Client: The target is the bacterial addiction module toxin RelE: MTYRVLLKKNASKQFASLSEKDQKRVLASLNELRVHPYAGKKLHGDLQGLWSIRVWPYRIIYTVEKKIVTVTVVSIGDRKNIYKKLKSYCSKCG

The starting nanobody, numbered sequentially along its chain, is: QVQLQESGGGLVQAGGSLRLSCAASGHISDISAFGWFRQAPGKEREFVGAINWDDGSTSYADSVKDRFTISRDNAKNTVYLEMNNLKPEDTAVYYCAASLIIGVFPRIPGLYTYWGQGTQVTVSS

Computed backbone of the complex, before any changes:
Amino acid sequence: MTYRVLLKKNASKQFASLSEKDQKRVLASLNELRVHPYAGKKLHGDLQGLWSIRVWPYRIIYTVEKKIVTVTVVSIGDRKNIYKKLKSYCSKCG
Amino acid sequence: QVQLQESGGGLVQAGGSLRLSCAASGHISDISAFGWFRQAPGKEREFVGAINWDDGSTSYADSVKDRFTISRDNAKNTVYLEMNNLKPEDTAVYYCAASLIIGVFPRIPGLYTYWGQGTQVTVSS
């Protein structure tokens, strides 16, 4: 079963800001999520409901909605900044 | 794997029209969107327009809006770029691209996994 992978507005902007080399590395990981949506690490606590997959030095933060067979990428960024922003933006996520 | 082949390029006078075709083959069931890009000599690759394969919705760069139309033929697995009222500044190599990922900003080339070889469009004064 193949999932649709959707990049939200902020994730698309973050993707666009990456170098061409890093965009290729991140795209490969996004394509992996189409087949293996649960390949990342499930997040807990304030970030419950989110998943994280690593493309060093970046993290890809996403949700999986099994009912509509969709992975939604919420954020792409380095580890130091990405979790702080998620806690400030999404009360349901955390 | 997906292969894309553009055709329909050529020389046309300003004010004229041209239709480009992009034939897709291979494992095309996973494609979420097709995009058209162009690159003039010495310039960066530029977004022209895109079509979402699920709902057929289209988006266009401002410079080509109302002059260019993207359409599709599902039976032939082919995407078209109909270019009207062509201008010398439309001269470029035109590329078809396909994405497995649905993005809010279809203009980002890095979201497209598959690319065609390109077809030259030249608009003379």
């Amino acid at each position: 079963m193949t999932y649709r992978v959707l990049l939200k507005k902020n994730a698309s902007k973050q993707f666009a800001s990456l170098s061409e080399k890093d965009q290729k590395r991140v795209l490969a990981s996004l394509n992996e999520l189409r087949v293996h949506p649960y390949a990342g690490k499930k997040l807990h606590g304030d970030l419950q409901g989110l998943w994280s997959i690593r493309v060093w030095p970046y993290r890809i933060i996403y949700t999986v909605e099994k009912k509509i067979v969709t992975v939604t990428v919420v954020s792409i960024g380095d580890r130091k900044n990405i979790y702080k922003k998620l806690k400030s933006y999404c009360s349901k996520c955390g | 794997q997906v292969q894309l082949q553009e055709s329909g390029g050529g020389l046309v006078q300003a004010g004229g029209s041209l239709r480009l075709s992009c034939a897709a083959s291979g494992h095309i069931s996973d494609i979420s969107a097709f995009g058209w890009f162009r690159q003039a000599p010495g310039k960066e690759r530029e977004f022209v327009g895109a079509i979402n394969w699920d709902d057929g919705s289209t988006s266009y760069a401002d410079s080509v809006k109302d002059r260019f139309t993207i359409s599709r033929d599902n039976a032939k697995n082919t995407v078209y770029l109909e270019m009207n009222n062509l201008k010398p500044e439309d001269t470029a190599v035109y590329y078809c691209a396909a994405s497995l990922i649905i993005g809010v900003f279809p203009r980002i080339p890095g979201l497209y996994t598959y690319w065609g070889q390109g077809t030259q469009v030249t608009v003379s004064s």

Consultant: All structures and effects on binding discussed here are computed predictions, not laboratory measurements.

Client: What does the first round, Asp30Ser in the binder, do?

Consultant: Predicted binding stays about the same, so the starting design remains the running best. Asp30, in CDR1, forms a salt bridge with the target's Arg34, whereas serine only grazes it. That bridge appears dispensable.

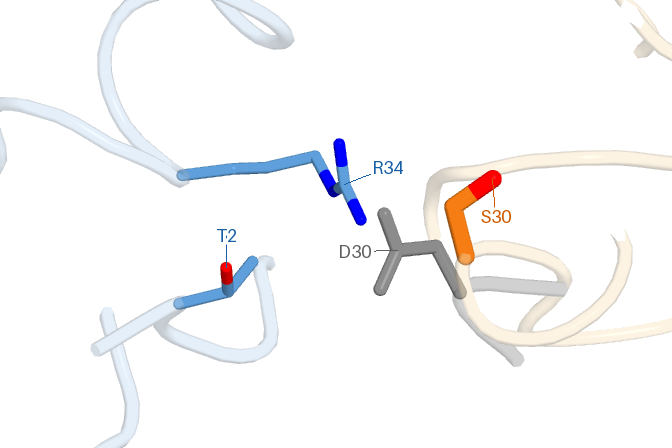
Asp30Ser near the target's Thr2 and Arg34, with the old side chain gray, the new one orange and target residues blue. Here and below, any dashes link polar atoms that lie close in one sampled model; the description keeps to bonds found in a majority of the models.

Client: What about Ile102Pro, in CDR3?

Consultant: It is predicted to impair binding severely. Ile102 lies against the target's Arg4 and Leu6, and its backbone hydrogen-bonds with those of Val5 and Leu7, pairing with a target strand. The variant has no reliable pose, probably because proline lacks an amide hydrogen and restricts the backbone.

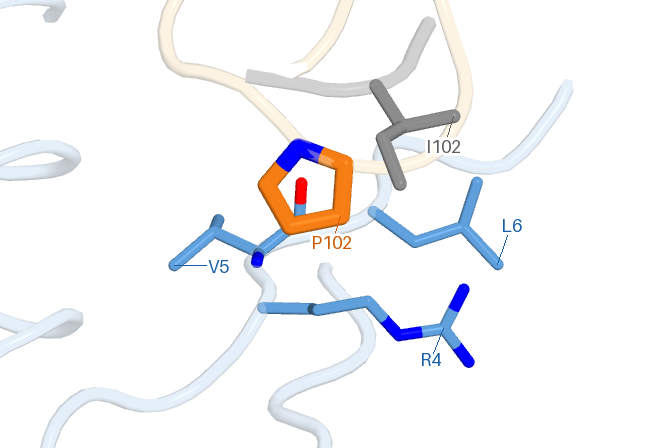
Ile102Pro laid onto the earlier pose, beside the target's Arg4, Val5 and Leu6.

Client: And Phe105Leu?

Consultant: Predicted binding is greatly impaired. Phe105 rests on a target helix at Lys9, Ser12 and Lys13, and with leucine the binder cannot be placed confidently. A flat ring may cover this surface better than a smaller, branched side chain.

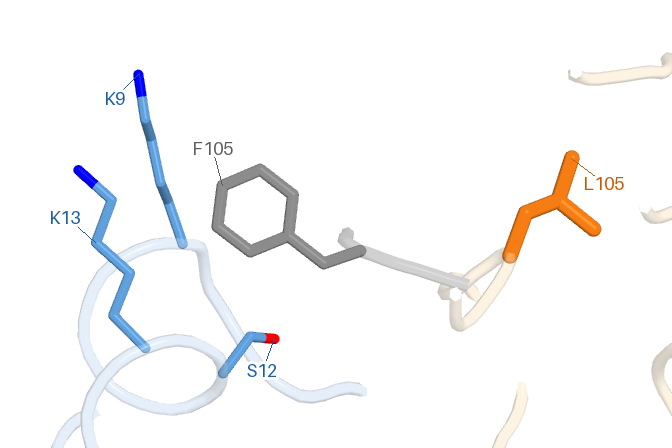
Phe105Leu laid onto the earlier pose, with the target's Lys9, Ser12 and Lys13.

Client: How does Thr113Trp fare?

Consultant: This mutation is predicted to impair binding sharply. Thr113 only brushes the target's Leu27 and Asn31, and tryptophan leaves the pose uncertain. There may be too little room for so large a ring.

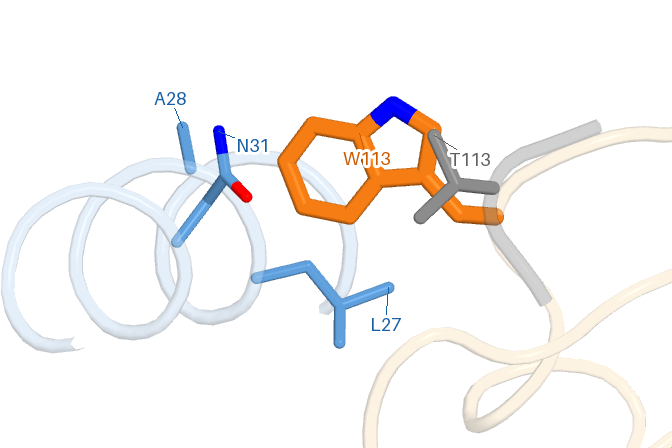
Thr113Trp beside the target's Leu27, Ala28 and Asn31.

Client: What happens with Val104Trp + Gly110Glu?

Consultant: The pair is predicted to impair binding, and no dependable pose emerges. Val104 makes a backbone hydrogen bond with the target's Leu7 and contacts Lys8 and Lys9, while Gly110 sits lightly against Phe15, Gln23 and Leu27. Either larger side chain could crowd the interface.

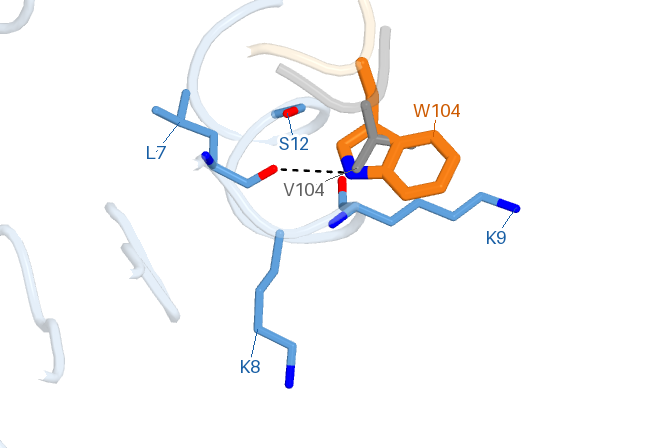
Val104Trp with the target's Leu7, Lys8, Lys9 and Ser12.

Client: And Leu100Asp + Ile108Ala + Tyr112Lys + Thr113Ile?

Consultant: Together they are predicted to impair binding heavily, with no trustworthy placement. Originally, Leu100 leans on the target's Arg34, Ile108 covers Phe15 and Ala16, and Tyr112 and Thr113 skim Leu27. Lost hydrophobic packing is a plausible cause, but no single mutation can be blamed.

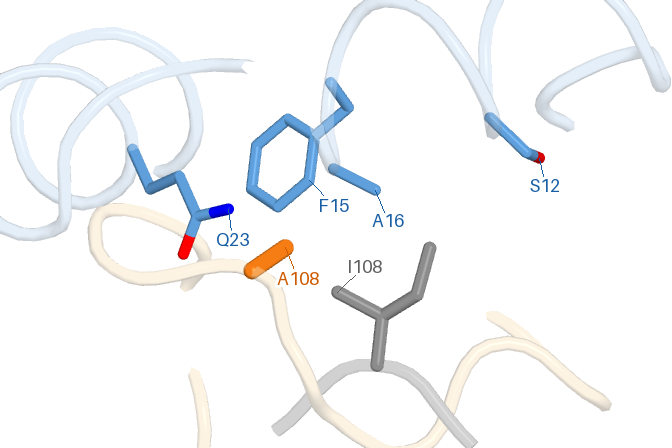
Ile108Ala laid onto the earlier pose, near the target's Ser12, Phe15, Ala16 and Gln23.

Client: What does Pro109Lys do?

Consultant: It is predicted to improve binding greatly and becomes the running best. Pro109 has no lasting target contact, whereas lysine reaches the target's Glu20 and forms a salt bridge, the likely source of the gain. Elsewhere, the binder's Thr113 gains a hydrogen bond to Asn31, its Asp54 loses a salt bridge with Arg4, and its framework Glu44 comes near the like-charged Glu20.

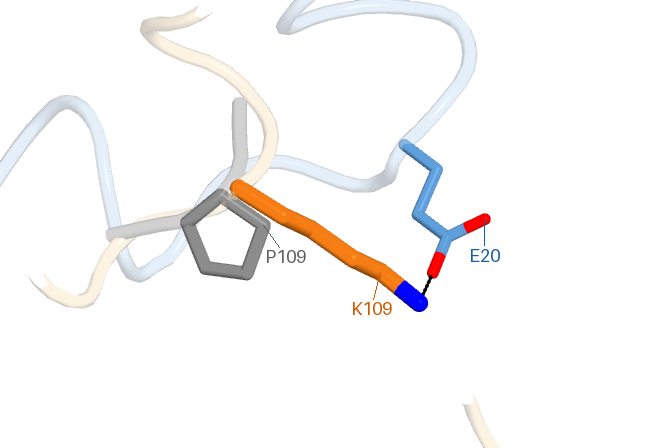
Pro109Lys and the target's Glu20.

Client: With Lys109 in place, what about Ile108Phe?

Consultant: Binding is predicted to be badly impaired. Isoleucine fits against the target's Phe15 and Ala16, but phenylalanine yields no convincing pose. Both are hydrophobic, so size or shape is the likelier problem.

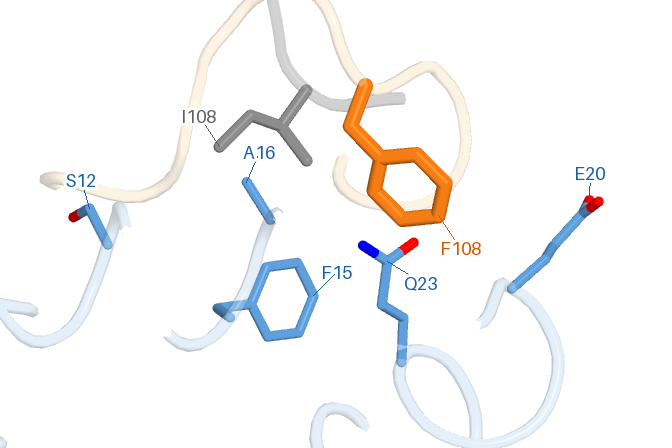
Ile108Phe among the target's Ser12, Phe15, Ala16, Glu20 and Gln23.

Client: And Ile102Thr?

Consultant: Predicted binding hardly changes, and the running best keeps isoleucine. Threonine gives up packing against the target's Arg4, but retains the Leu6 contact and backbone bonds to Val5 and Leu7, while the binder's Asp54 regains its bridge to Arg4. Given the proline result, the backbone pairing seems more important here than a hydrophobic side chain.

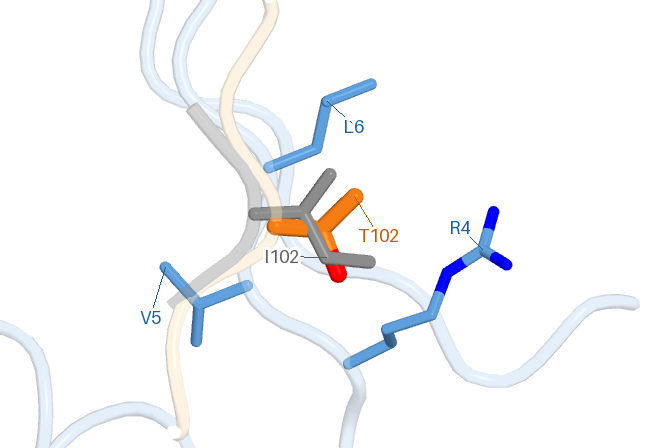
Ile102Thr beside the target's Arg4, Val5 and Leu6.

Client: How about Ile102Glu + Arg107Tyr?

Consultant: The pair is predicted to improve binding, and both enter the running best. Glu102 preserves the strand pairing and Leu6 contact and adds a salt bridge with the target's Arg4, although the binder's Ile101 loses contact with Leu7. Position 107 has no persistent target contact before or after. The new bridge is an attractive explanation, but neither mutation is tested alone.

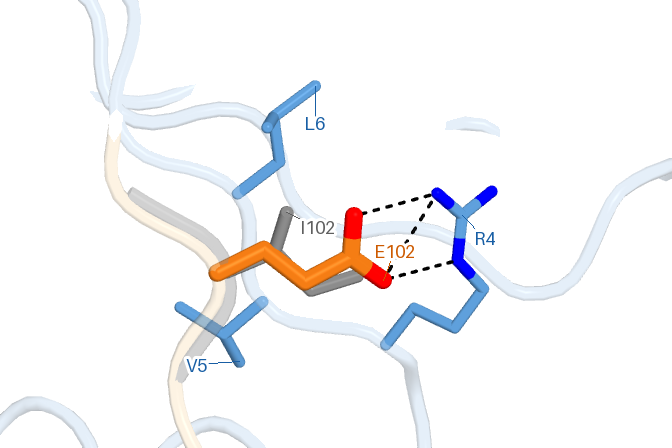
Ile102Glu with the target's Arg4, Val5 and Leu6.

Client: What does Thr113Gly do to that design?

Consultant: It leaves predicted binding essentially unchanged and is not kept this round. Threonine makes only glancing contact with the target's Leu27 and Asn31, and glycine with Leu27 alone. This side chain apparently contributes little.

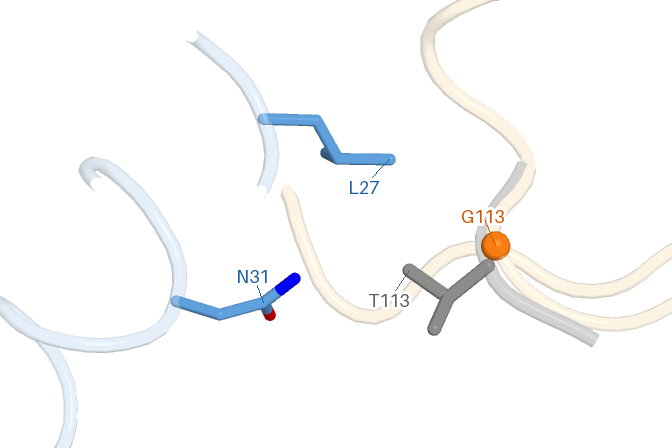
Thr113Gly near the target's Leu27 and Asn31.

Client: And Phe105His + Gly110Ala?

Consultant: These are predicted to impair binding greatly. Histidine keeps the contact with the target's Ser12 but loses Lys13. Ala110 presses on Phe15 and Gln23, which glycine only brushes, and the binder's Lys109 loses its bridge to Glu20. Poorer helix coverage, a nudged loop or both could be responsible.

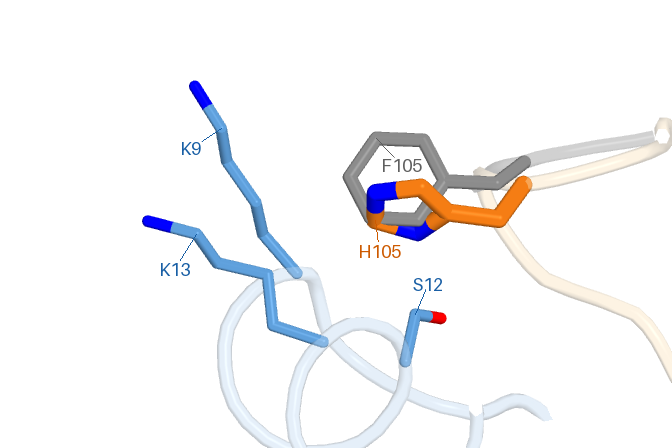
Phe105His with the target's Lys9, Ser12 and Lys13.

Client: What about Phe105Val + Lys109Arg + Leu111His + Tyr112Met?

Consultant: Predicted binding is severely impaired. Val105 scarcely reaches the target's Ser12 and loses Lys13, and Arg109, though still positive, no longer forms the Glu20 bridge. His111 contacts Phe15 as leucine does, and Met112 grazes Leu27 like tyrosine. The losses at 105 and 109 are the likeliest causes, and a regained bridge from the binder's Asp54 to Arg4 does not compensate.

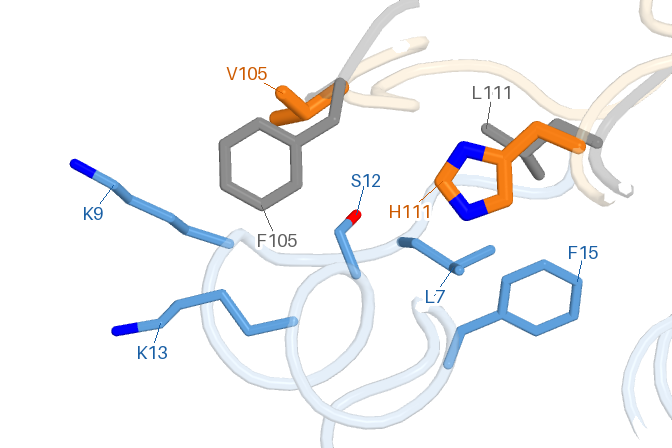
Leu111His and Phe105Val with the target's Leu7, Lys9, Ser12, Lys13 and Phe15.

Client: How does Asp30Asn + Ile101Leu + Ile108Val + Gly110Ala fare?

Consultant: The set is predicted to impair binding drastically, leaving the pose unresolved. In the running best, Ile101 nestles among the target's Val5, Leu30, Asn31 and Arg34, Asp30 pairs with Arg34, and positions 108 and 110 border Phe15. Serine's neutral result makes the lost charge at 30 a weak suspect, but the other changes cannot be separated.

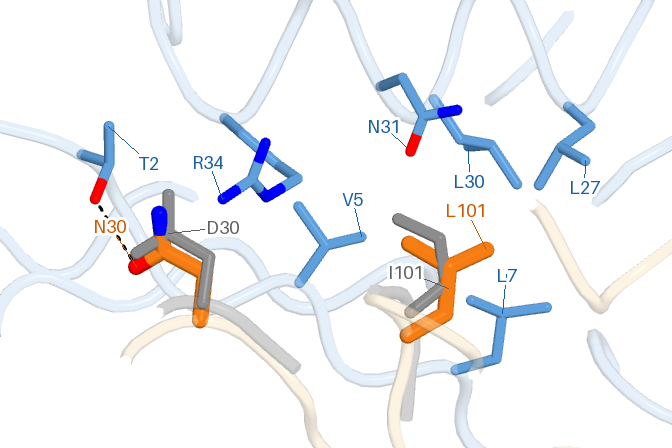
Ile101Leu and Asp30Asn with the target's Thr2, Val5, Leu7, Leu27, Leu30, Asn31 and Arg34.

Client: And Ile101Leu + Val104Gly + Phe105Leu + Gly110Arg?

Consultant: Here the predicted impairment is large. Leu101 trades the target's Asn31 for Leu7, Gly104 keeps backbone hydrogen bonding but loses valine's packing on Lys9 and Ser12, and Leu105 still touches Ser12 and Lys13. Arg110 forms a bridge with Glu20 while the binder's Lys109 loses its own, and it also approaches the target's positive Lys24. Phe105Leu is already harmful alone in the predictions, so the others' shares are unclear.

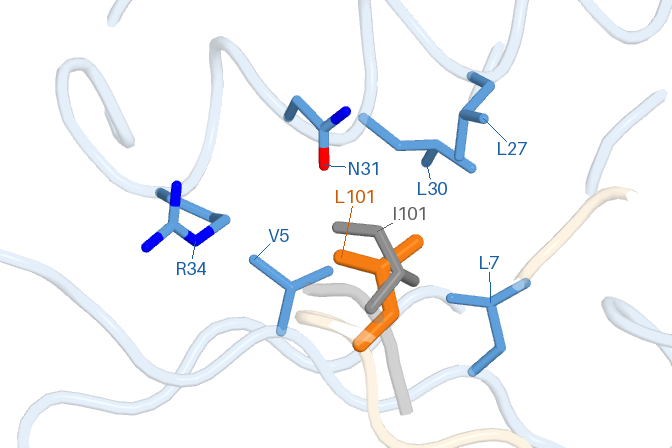
Ile101Leu among the target's Val5, Leu7, Leu27, Leu30, Asn31 and Arg34.

Client: What does Ala33Thr do?

Consultant: It makes no real difference to predicted binding and is not carried forward. Neither residue at this CDR1 position stays in contact with the target.

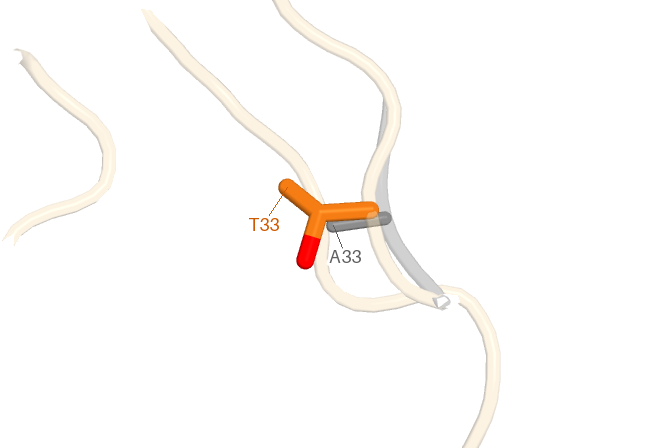
Ala33Thr, with no target residue close enough to draw.

Client: And Asp54Glu, in CDR2?

Consultant: Predicted binding holds level, so aspartate stays. Neither acid engages the target consistently in this design. The Asp54 bridge to the target's Arg4 comes and goes between variants, suggesting a minor role.

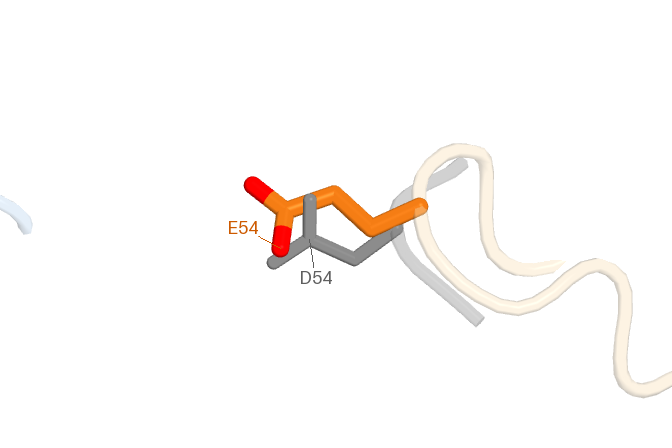
Asp54Glu, with no target residue within drawing range.

Client: What about Ile31Val + Ser32Val + Ile108Thr + Thr113Gly?

Consultant: This combination is predicted to improve binding, and all four join the running best. Positions 31 and 32 remain without stable target contacts, Thr108 covers the target's Phe15 and Ala16 as isoleucine does, and Gly113 just grazes Leu27. The binder's Lys109 gains packing against Glu20, perhaps because the loop settles differently, but the contacts do not reveal which mutation helps.

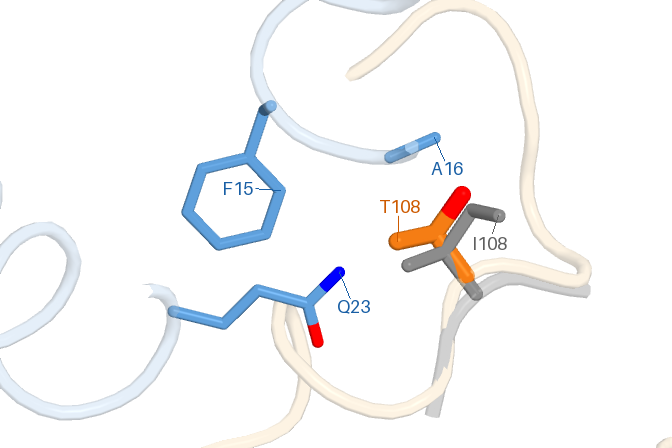
Ile108Thr beside the target's Phe15, Ala16 and Gln23.

Client: Which design is best overall?

Consultant: That last one, with a confidently modelled interface and predicted binding far better than the start's. It carries Ile31Val + Ser32Val + Ile102Glu + Arg107Tyr + Ile108Thr + Pro109Lys + Thr113Gly: QVQLQESGGGLVQAGGSLRLSCAASGHISDVVAFGWFRQAPGKEREFVGAINWDDGSTSYADSVKDRFTISRDNAKNTVYLEMNNLKPEDTAVYYCAASLIEGVFPYTKGLYGYWGQGTQVTVSS

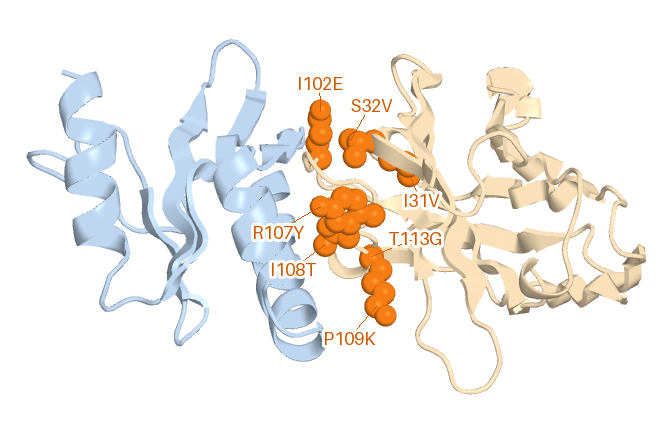
The final complex, with the target pale blue, the binder pale orange and side chains that differ from the start as orange spheres.

Client: So what does this target want from a binder?

Consultant: The predictions favor a CDR3 that pairs its backbone with the target's Val5 and Leu7, with opposite charges facing the target's charged residues: Lys109 toward Glu20, the clearest gain, and probably Glu102 toward Arg4. For packing, they favor Phe105 over Ser12 and Lys13, and a compact residue such as threonine or isoleucine at 108 against Phe15 and Ala16. The binder's Leu100, Ile101, Val104 and Leu111 supply further hydrophobic contacts, though none is tested alone.

They argue against proline at 102, replacing Phe105, and large rings at 108 or 113. Glycine looks safest at 110, although its replacements all come alongside other mutations. Positions 30, 33 and 54 tolerate the modest single changes tried, with no predicted gain.